# Mutating a nanobody against a Bosea recombinase domain protein

The target is the resolvase/invertase-type recombinase catalytic domain-containing protein from Bosea.

Target sequence: MTVYQVKAFTRTSKENKRAASAAEALRLFREMQTGSGVTSCAVFQKGVLVSQSELERAANREQNLRA

Starting nanobody, numbered sequentially along the chain: EVQLLESGGGEVQPGGSLRLSCAASGFTFSDYAMSWYRQAPGKQREWVSTILTNGRTGYAESVKGRFTISRDNAKNTLYLQMSSLRAEDTAVYYCAAAESGYITSPRPHEEAFQYWGQGTLVTVKP

Predicted starting complex, target first:
């Protein structure tokens, strides 16, 4: 299983949540970026920033592997 | 390969002006939010200004009214017009890029920025 970190930033704080899949990370990213006071939101895997397009592709691959 | 190359730094007297440029390559410039950060000797890097892909801008309080951020998507170049310079503006100035989907307002956190330049030094002499 792949572990992602989704971070949302306000002027004064950071919120960090873990996701076990790209699909979960994408859902969290979408939700957390709309949070009150959030100025930026990003997804990381093993400390490396993951692009939104890479995350979407990973989520699609996960769905295609479900049998 | 992504590159961000700053230029335009130098020495200037208090009250003077400089224009910084950041030439970008290796990514689709118009899809990225762009920022200037600066780091003075012995201090932590601080946010200066951001310009979003939709043209919205934000400025640190310490530079409001004195600095103007702009971008030219046709030239893949970010600018910072600096005026009324003060000794406390002395710093290395860095250009940074973040995917627009990661930036929800023009005051972002630096961890959302994927690409960084090497910096250009601005010195405001007493």
């Amino acid at each position: 299983m792949t572990v992602y970190q989704v971070k949302a930033f306000t002027r004064t704080s950071k919120e960090n949540k873990r996701a076990a899949s790209a699909a979960e990370a994408l859902r969290l990213f979408r939700e957390m970026q709309t949070g009150s006071g959030v100025t930026s939101c990003a997804v990381f895997q093993k400390g490396v920033l993951v692009s939104q397009s890479e995350l979407e592709r990973a989520a699609n691959r996960e769905q295609n592997l479900r049998a | 390969e992504v590159q961000l190359l700053e230029s335009g730094g130098g020495e200037v007297q208090p009250g003077g002006s400089l224009r910084l440029s950041c030439a970008a390559s290796g990514f689709t410039f118009s899809d990225y939010a762009m920022s200037w950060y600066r780091q003075a000797p012995g201090k932590q890097r601080e946010w200066v200004s951001t310009i979003l892909t939709n043209g919205r801008t934000g400025y640190a309080e310490s530079v409001k009214g004195r600095f103007t951020i702009s971008r030219d998507n046709a030239k893949n170049t970010l600018y910072l017009q600096m005026s009324s310079l003060r000794a406390e503006d002395t710093a290395v100035y860095y250009c940074a890029a973040a995917e627009s989907g990661y930036i929800t307002s023009p005051r972002p956190h630096e961890e959302a920025f994927q690409y960084w330049g090497q910096g250009t030094l601005v010195t405001v002499k007493p």

All structures and binding changes here are computational predictions, not observations.

## Round 1: Y102L

Is the Y102L variant worth pursuing for binding? No, it is predicted to bind far worse than the starting design, which remains the running best.

In the binder's CDR3 loop, Y102 rests against target F29, C41, A42, L49 and Q52. Its backbone pairs with that of C41, and its hydroxyl hydrogen-bonds to the target backbone at V50 and Q52. The variant cannot be placed reliably, plausibly because leucine lacks both the broad ring and the hydroxyl.

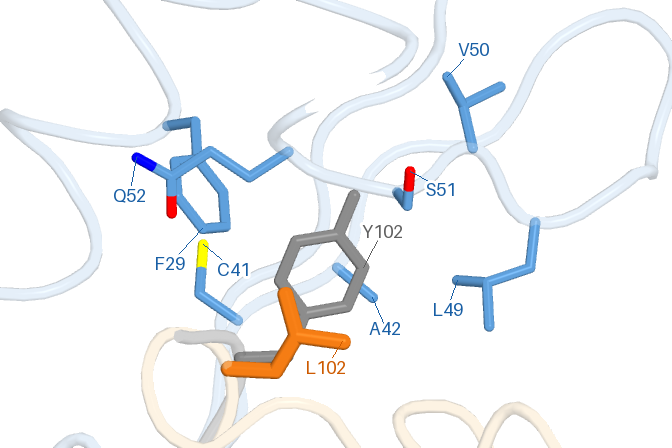
Y102L, with the old side chain in gray, the new one in orange, and target residues including F29, C41, L49 and Q52 in blue. Each close-up shows one of several predicted models, with close polar atoms joined by dashes; the text follows the consensus of the predictions, so the two can differ.

## Round 2: I103F

Does I103F compromise binding relative to the running best? Yes, predicted binding suffers badly.

I103 in CDR3 only grazes target T39 and S40, so lost contacts do not explain the drop. With phenylalanine, the model finds no convincing complex. The larger ring may crowd the loop, or isoleucine's branched shape may help keep the backbone extended.

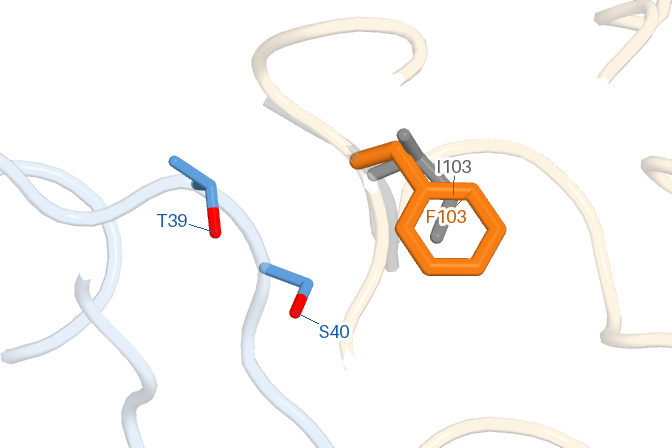
I103F beside target T39 and S40.

## Round 3: Y102K

Does Y102K favour binding or disfavour it? It strongly disfavours it in the prediction.

Lysine brings a flexible, charged chain where the tyrosine ring lies against target F29, A42 and L49, and no dependable binding mode emerges. Burying a charge among these nonpolar groups would probably be costly, on top of losing the ring.

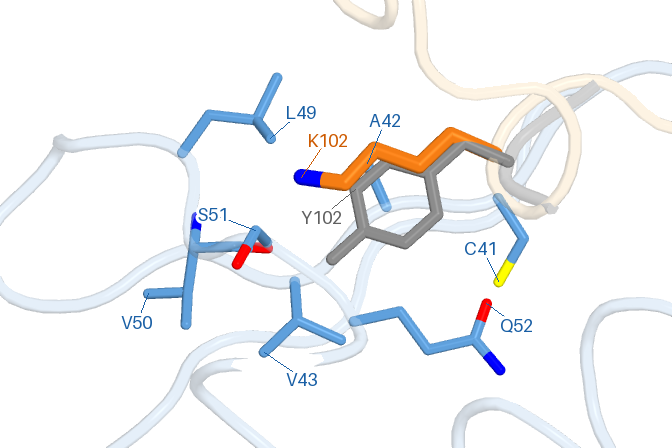
Y102K laid onto the earlier design's pose, near target C41, A42, L49 and Q52.

## Round 4: P108L

What happens to binding in the P108L variant? It likely goes down, and by a large computed margin.

P108 in CDR3 makes only glancing contact with target T39 and S40, yet leucine leaves the binder's placement uncertain. Proline restricts the backbone, so it may position binder R107 and H109, whose backbones hydrogen-bond to those target residues.

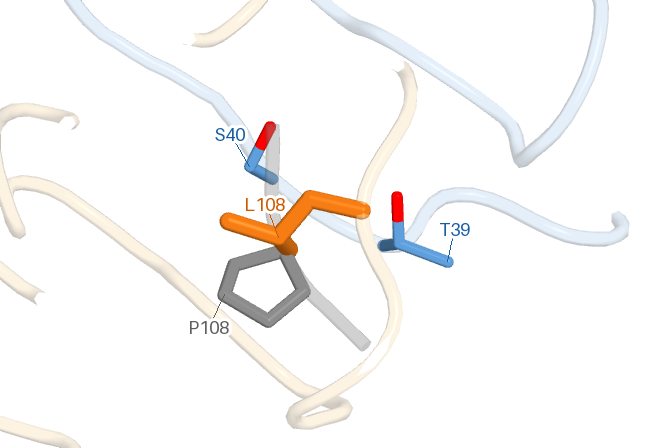
P108L next to target T39 and S40.

## Round 5: E99N

Does E99N undermine what the running best already does well against the target? Yes, predicted binding weakens.

E99 in CDR3 lies against target S51 and hydrogen-bonds to the backbone of Q52. Asparagine is shorter and neutral, and gives no trustworthy pose. A carboxylate may be the better hydrogen-bond acceptor for this piece of backbone.

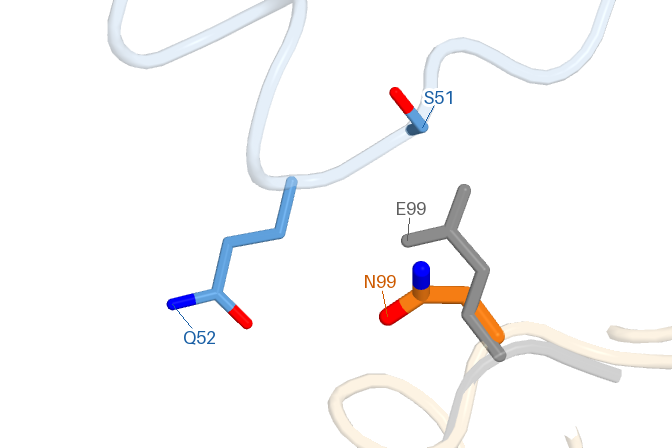
E99N with target S51 and Q52.

## Round 6: A112I

After A112I, does the binder bind the target more or less avidly? Less avidly, the model suggests.

A112 in CDR3 just brushes target S40, A42 and L49. A larger hydrophobic group can fill a gap, but the isoleucine variant has no well-defined position on the target. There may be too little room for a branched side chain.

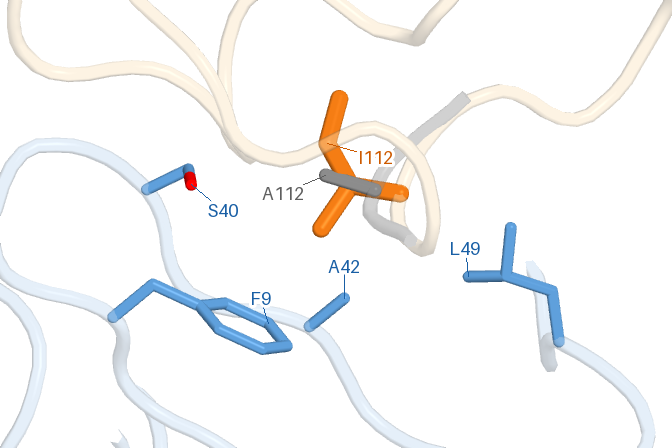
A112I among target F9, S40, A42 and L49.

## Round 7: E99H

Is the E99H variant worth pursuing for binding? No, it is expected to bind worse.

Histidine puts a mostly neutral ring where glutamate meets target S51 and the Q52 backbone. Its own contacts cannot be assigned with confidence. As with asparagine, losing the negative charge is a plausible cause, though shape could also matter.

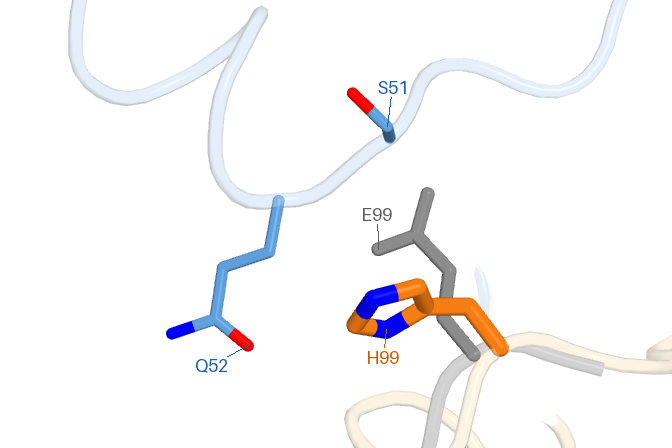
E99H beside target S51 and Q52.

## Round 8: Y102W

Does Y102W compromise binding relative to the running best? Yes, severely, according to the prediction.

Tryptophan is aromatic, but it is bulkier than tyrosine and lacks the hydroxyl that reaches the target backbone at V50 and Q52. No reliable complex results, which suggests that the site needs tyrosine's particular size or polar tip as well as a ring.

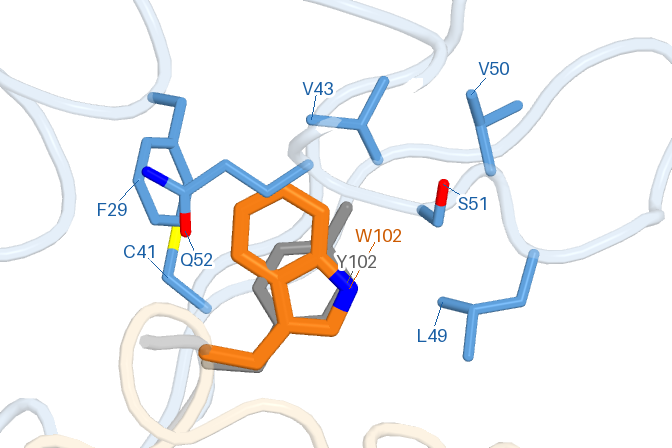
Y102W among target F29, C41, L49, V50 and Q52.

## Round 9: S105K

Does S105K favour binding or disfavour it? Neither, it seems: predicted binding is about the same, and serine stays.

S105 in CDR3 leans on target T39, a strand residue, and shares a backbone hydrogen bond with it. Lysine preserves these interactions. The pairing uses main-chain atoms, which probably explains why such a different side chain is tolerated.

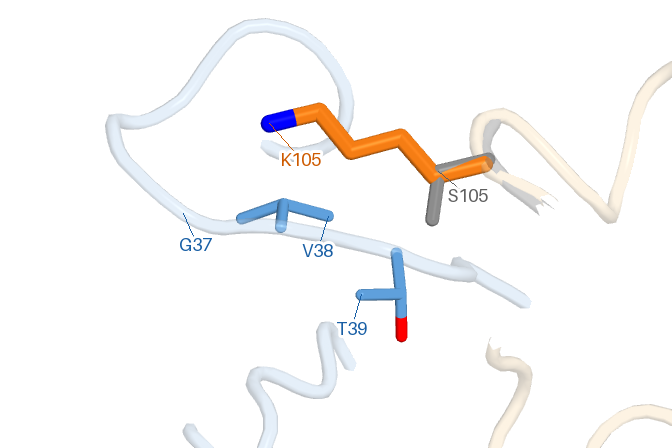
S105K near target G37, V38 and T39.

## Round 10: E111Y

What happens to binding in the E111Y variant? It is predicted to fall sharply.

E111 in CDR3 forms salt bridges with target K7 and K14 and sits against F9. Tyrosine could in principle pack with that phenylalanine, but the variant finds no credible pose. The likely loss is the negative charge that complements the lysines.

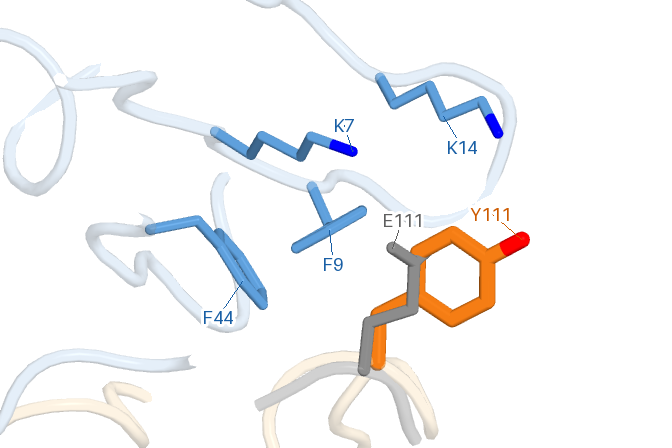
E111Y with target K7, F9, K14 and F44.

## Round 11: E99D

Does E99D undermine what the running best already does well? No, it keeps pace in predicted binding, and the starting design stays in place.

The shorter aspartate makes only faint contact with target S51 and Q52, giving up glutamate's hydrogen bond, while binder Y102 gains packing against target V50. Since asparagine and histidine fare worse, the charge at position 99 may matter more than that particular bond.

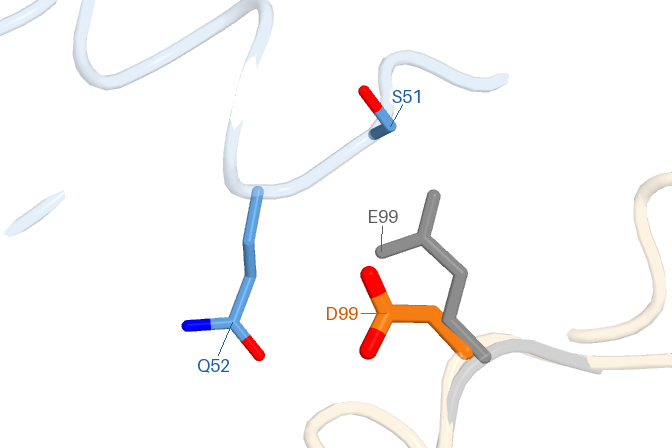
E99D next to target S51 and Q52.

## Round 12: S105G

After S105G, does the binder bind the target more or less avidly? More avidly, by the model's estimate, and this variant becomes the running best.

Glycine keeps the backbone hydrogen bond to target T39 and loses serine's packing there, so the contacts do not account for the gain. Glycine allows backbone angles that are difficult for both serine and lysine, and may let the loop settle with less strain.

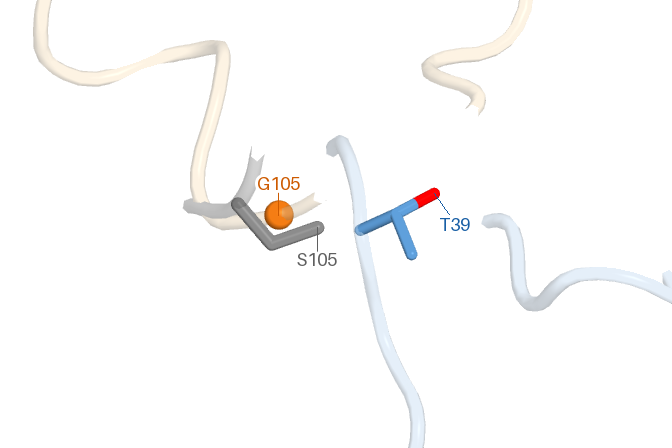
S105G beside target T39.

## Round 13: E99D

Is E99D worth pursuing for binding with S105G in place? Yes, it is predicted to bind better, making S105G+E99D the running best.

Aspartate now keeps the hydrogen bond to the target's Q52 backbone, also bonds to the Q52 side chain, and packs against Q52 instead of S51. Binder Y102 regains packing with target C41. The same mutation is neutral in round 11, so glycine may help the loop bring the shorter acid into reach.

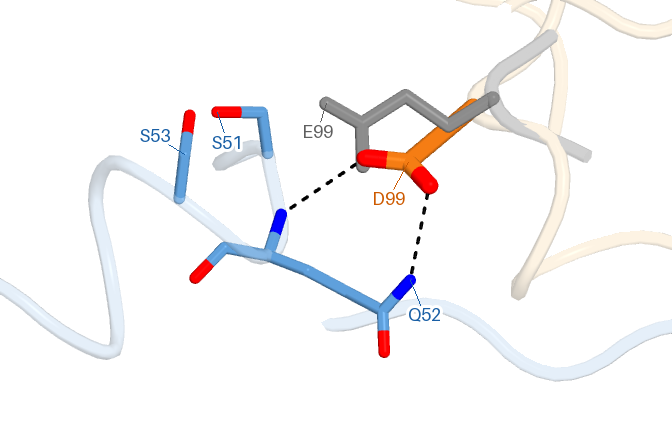
E99D with target S51, Q52 and S53.

## Round 14: E111I

Does E111I compromise binding relative to the running best? Yes, the computed loss is large.

Isoleucine cannot replace glutamate's salt bridges to target K7 and K14, and the binder's position becomes unclear. Neither an aromatic nor an aliphatic replacement serves here, suggesting that a nonpolar surface for target F9 cannot make up for the charge.

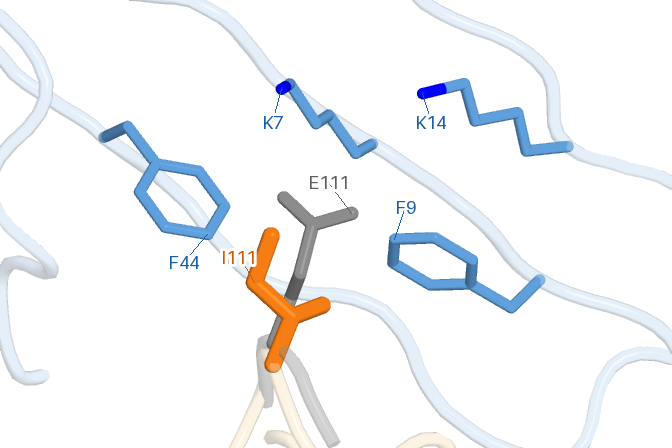
E111I among target K7, F9, K14 and F44.

## Round 15: T104I

Does T104I favour binding or disfavour it? It favours it in the prediction, and S105G+E99D+T104I becomes the running best.

In CDR3, the hydroxyl of T104 hydrogen-bonds to the target backbone at V38 and T39. Isoleucine gives this up, keeps the main-chain pairing with T39, and packs against target Q33, T39 and S40. Both residues branch at the beta carbon, so isoleucine probably preserves the backbone shape while adding packing that outweighs the lost bonds.

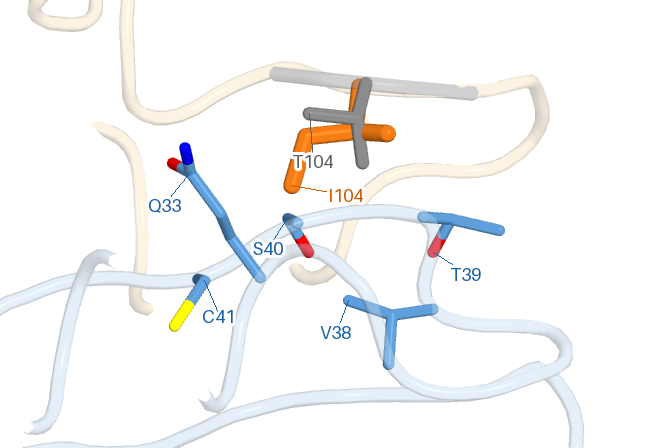
T104I near target Q33, V38, T39 and S40.

## Round 16: P106G

What happens to binding in the P106G variant? The model says it likely goes down, so proline stays.

Either residue at this CDR3 position hardly meets target T39. Binder R107 is no longer close to the like charge of target R11, which should help if anything, so the contacts leave the result unexplained. The loop may need stiffness here, even though glycine helps next door.

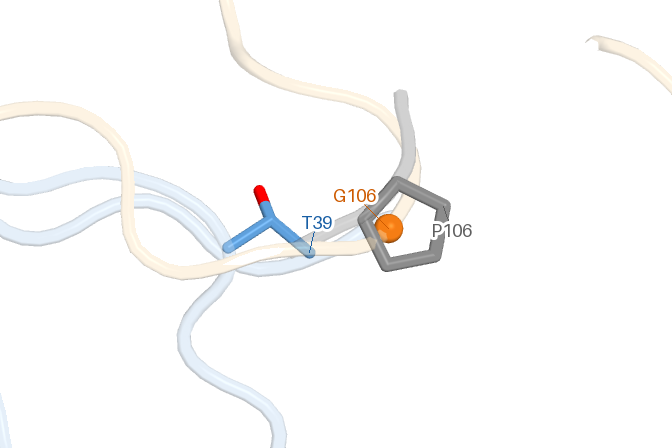
P106G beside target T39.

## Round 17: Y102P

Does Y102P undermine what the running best already does well against the target? Yes, predicted binding is far weaker.

Y102 now nestles against target F29, C41, A42, L49, V50 and Q52, and hydrogen-bonds to the C41 and V50 backbones. Proline removes the aromatic ring and the backbone NH, so it could disrupt both packing and strand pairing. The model cannot settle on a bound arrangement.

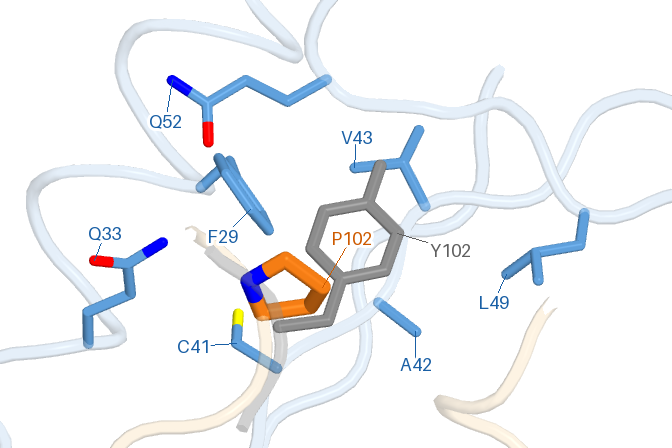
Y102P among target F29, C41, A42, L49 and Q52.

## Round 18: R107K

After R107K, does the binder bind the target more or less avidly? Apparently neither; computed binding looks unchanged, and arginine is retained.

Lysine at this CDR3 position loses arginine's packing against target R11, but keeps the backbone hydrogen bond to target T39 and still places a positive charge near R11. That packing therefore seems to contribute little. As both residues are positive, the cost of the repulsion remains untested.

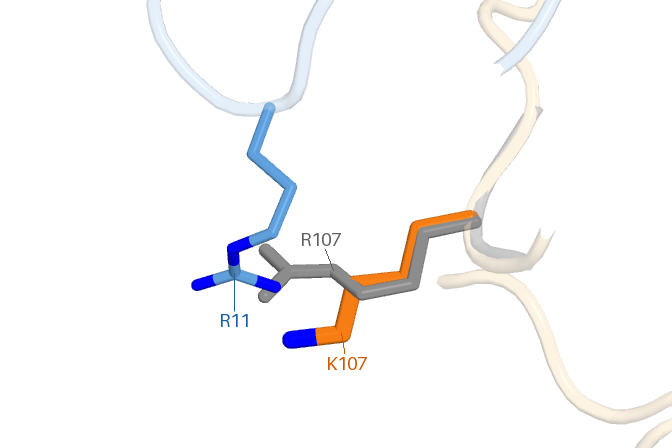
R107K next to target R11.

## Round 19: Y102L

Is Y102L worth pursuing for binding on top of S105G+E99D+T104I? No, it is again predicted to bind far worse.

Leucine cannot reproduce the ring's broad contact with the target patch around F29 and L49, or the hydroxyl's bond to the V50 backbone, and its pose is again unreliable. The gains elsewhere do not appear to ease the dependence on tyrosine.

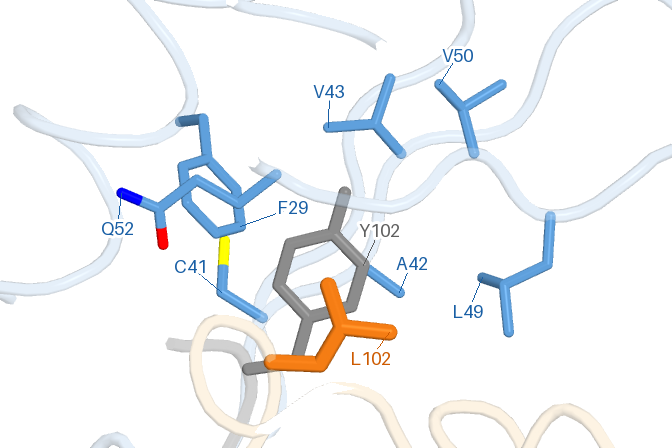
Y102L with target F29, C41, L49, V50 and Q52.

## What this target wants from a binder

The best design overall is E99D+T104I+S105G, which is predicted to bind far better than the start and has a confidently modelled interface.

Final sequence: EVQLLESGGGEVQPGGSLRLSCAASGFTFSDYAMSWYRQAPGKQREWVSTILTNGRTGYAESVKGRFTISRDNAKNTLYLQMSSLRAEDTAVYYCAAADSGYIIGPRPHEEAFQYWGQGTLVTVKP

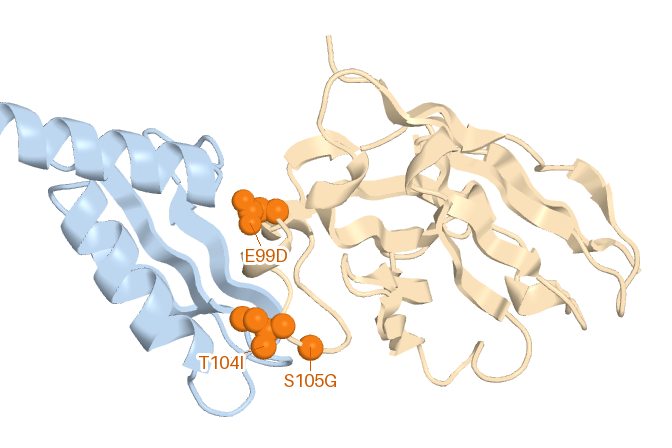
The final complex, with the target in pale blue, the binder in pale orange, and side chains that differ from the start as orange spheres.

The predictions favour a CDR3 that pairs its backbone with the target strand at T39 and C41, with binder Y102 and E111 as its apparent anchors. Position 102 needs tyrosine, whose ring covers the target patch around F29, A42 and L49 while its hydroxyl reaches the V50 backbone. Position 111 does best with glutamate facing target K7 and K14. Binder H109 and Q114 add packing against target F9 and L49 respectively, though neither is tested by mutation.

Along the loop, the model prefers glycine at 105 and a branched hydrophobic residue, isoleucine, at 104. Position 99 wants an acid near target Q52, with aspartate pulling ahead once G105 is present. Position 107 accepts arginine or lysine.

The predictions argue against replacing binder Y102, removing the charge at 99 or 111, adding bulk at I103 or A112, and giving up the prolines at 106 and 108. Those last four positions scarcely touch the target, but may shape the loop that does.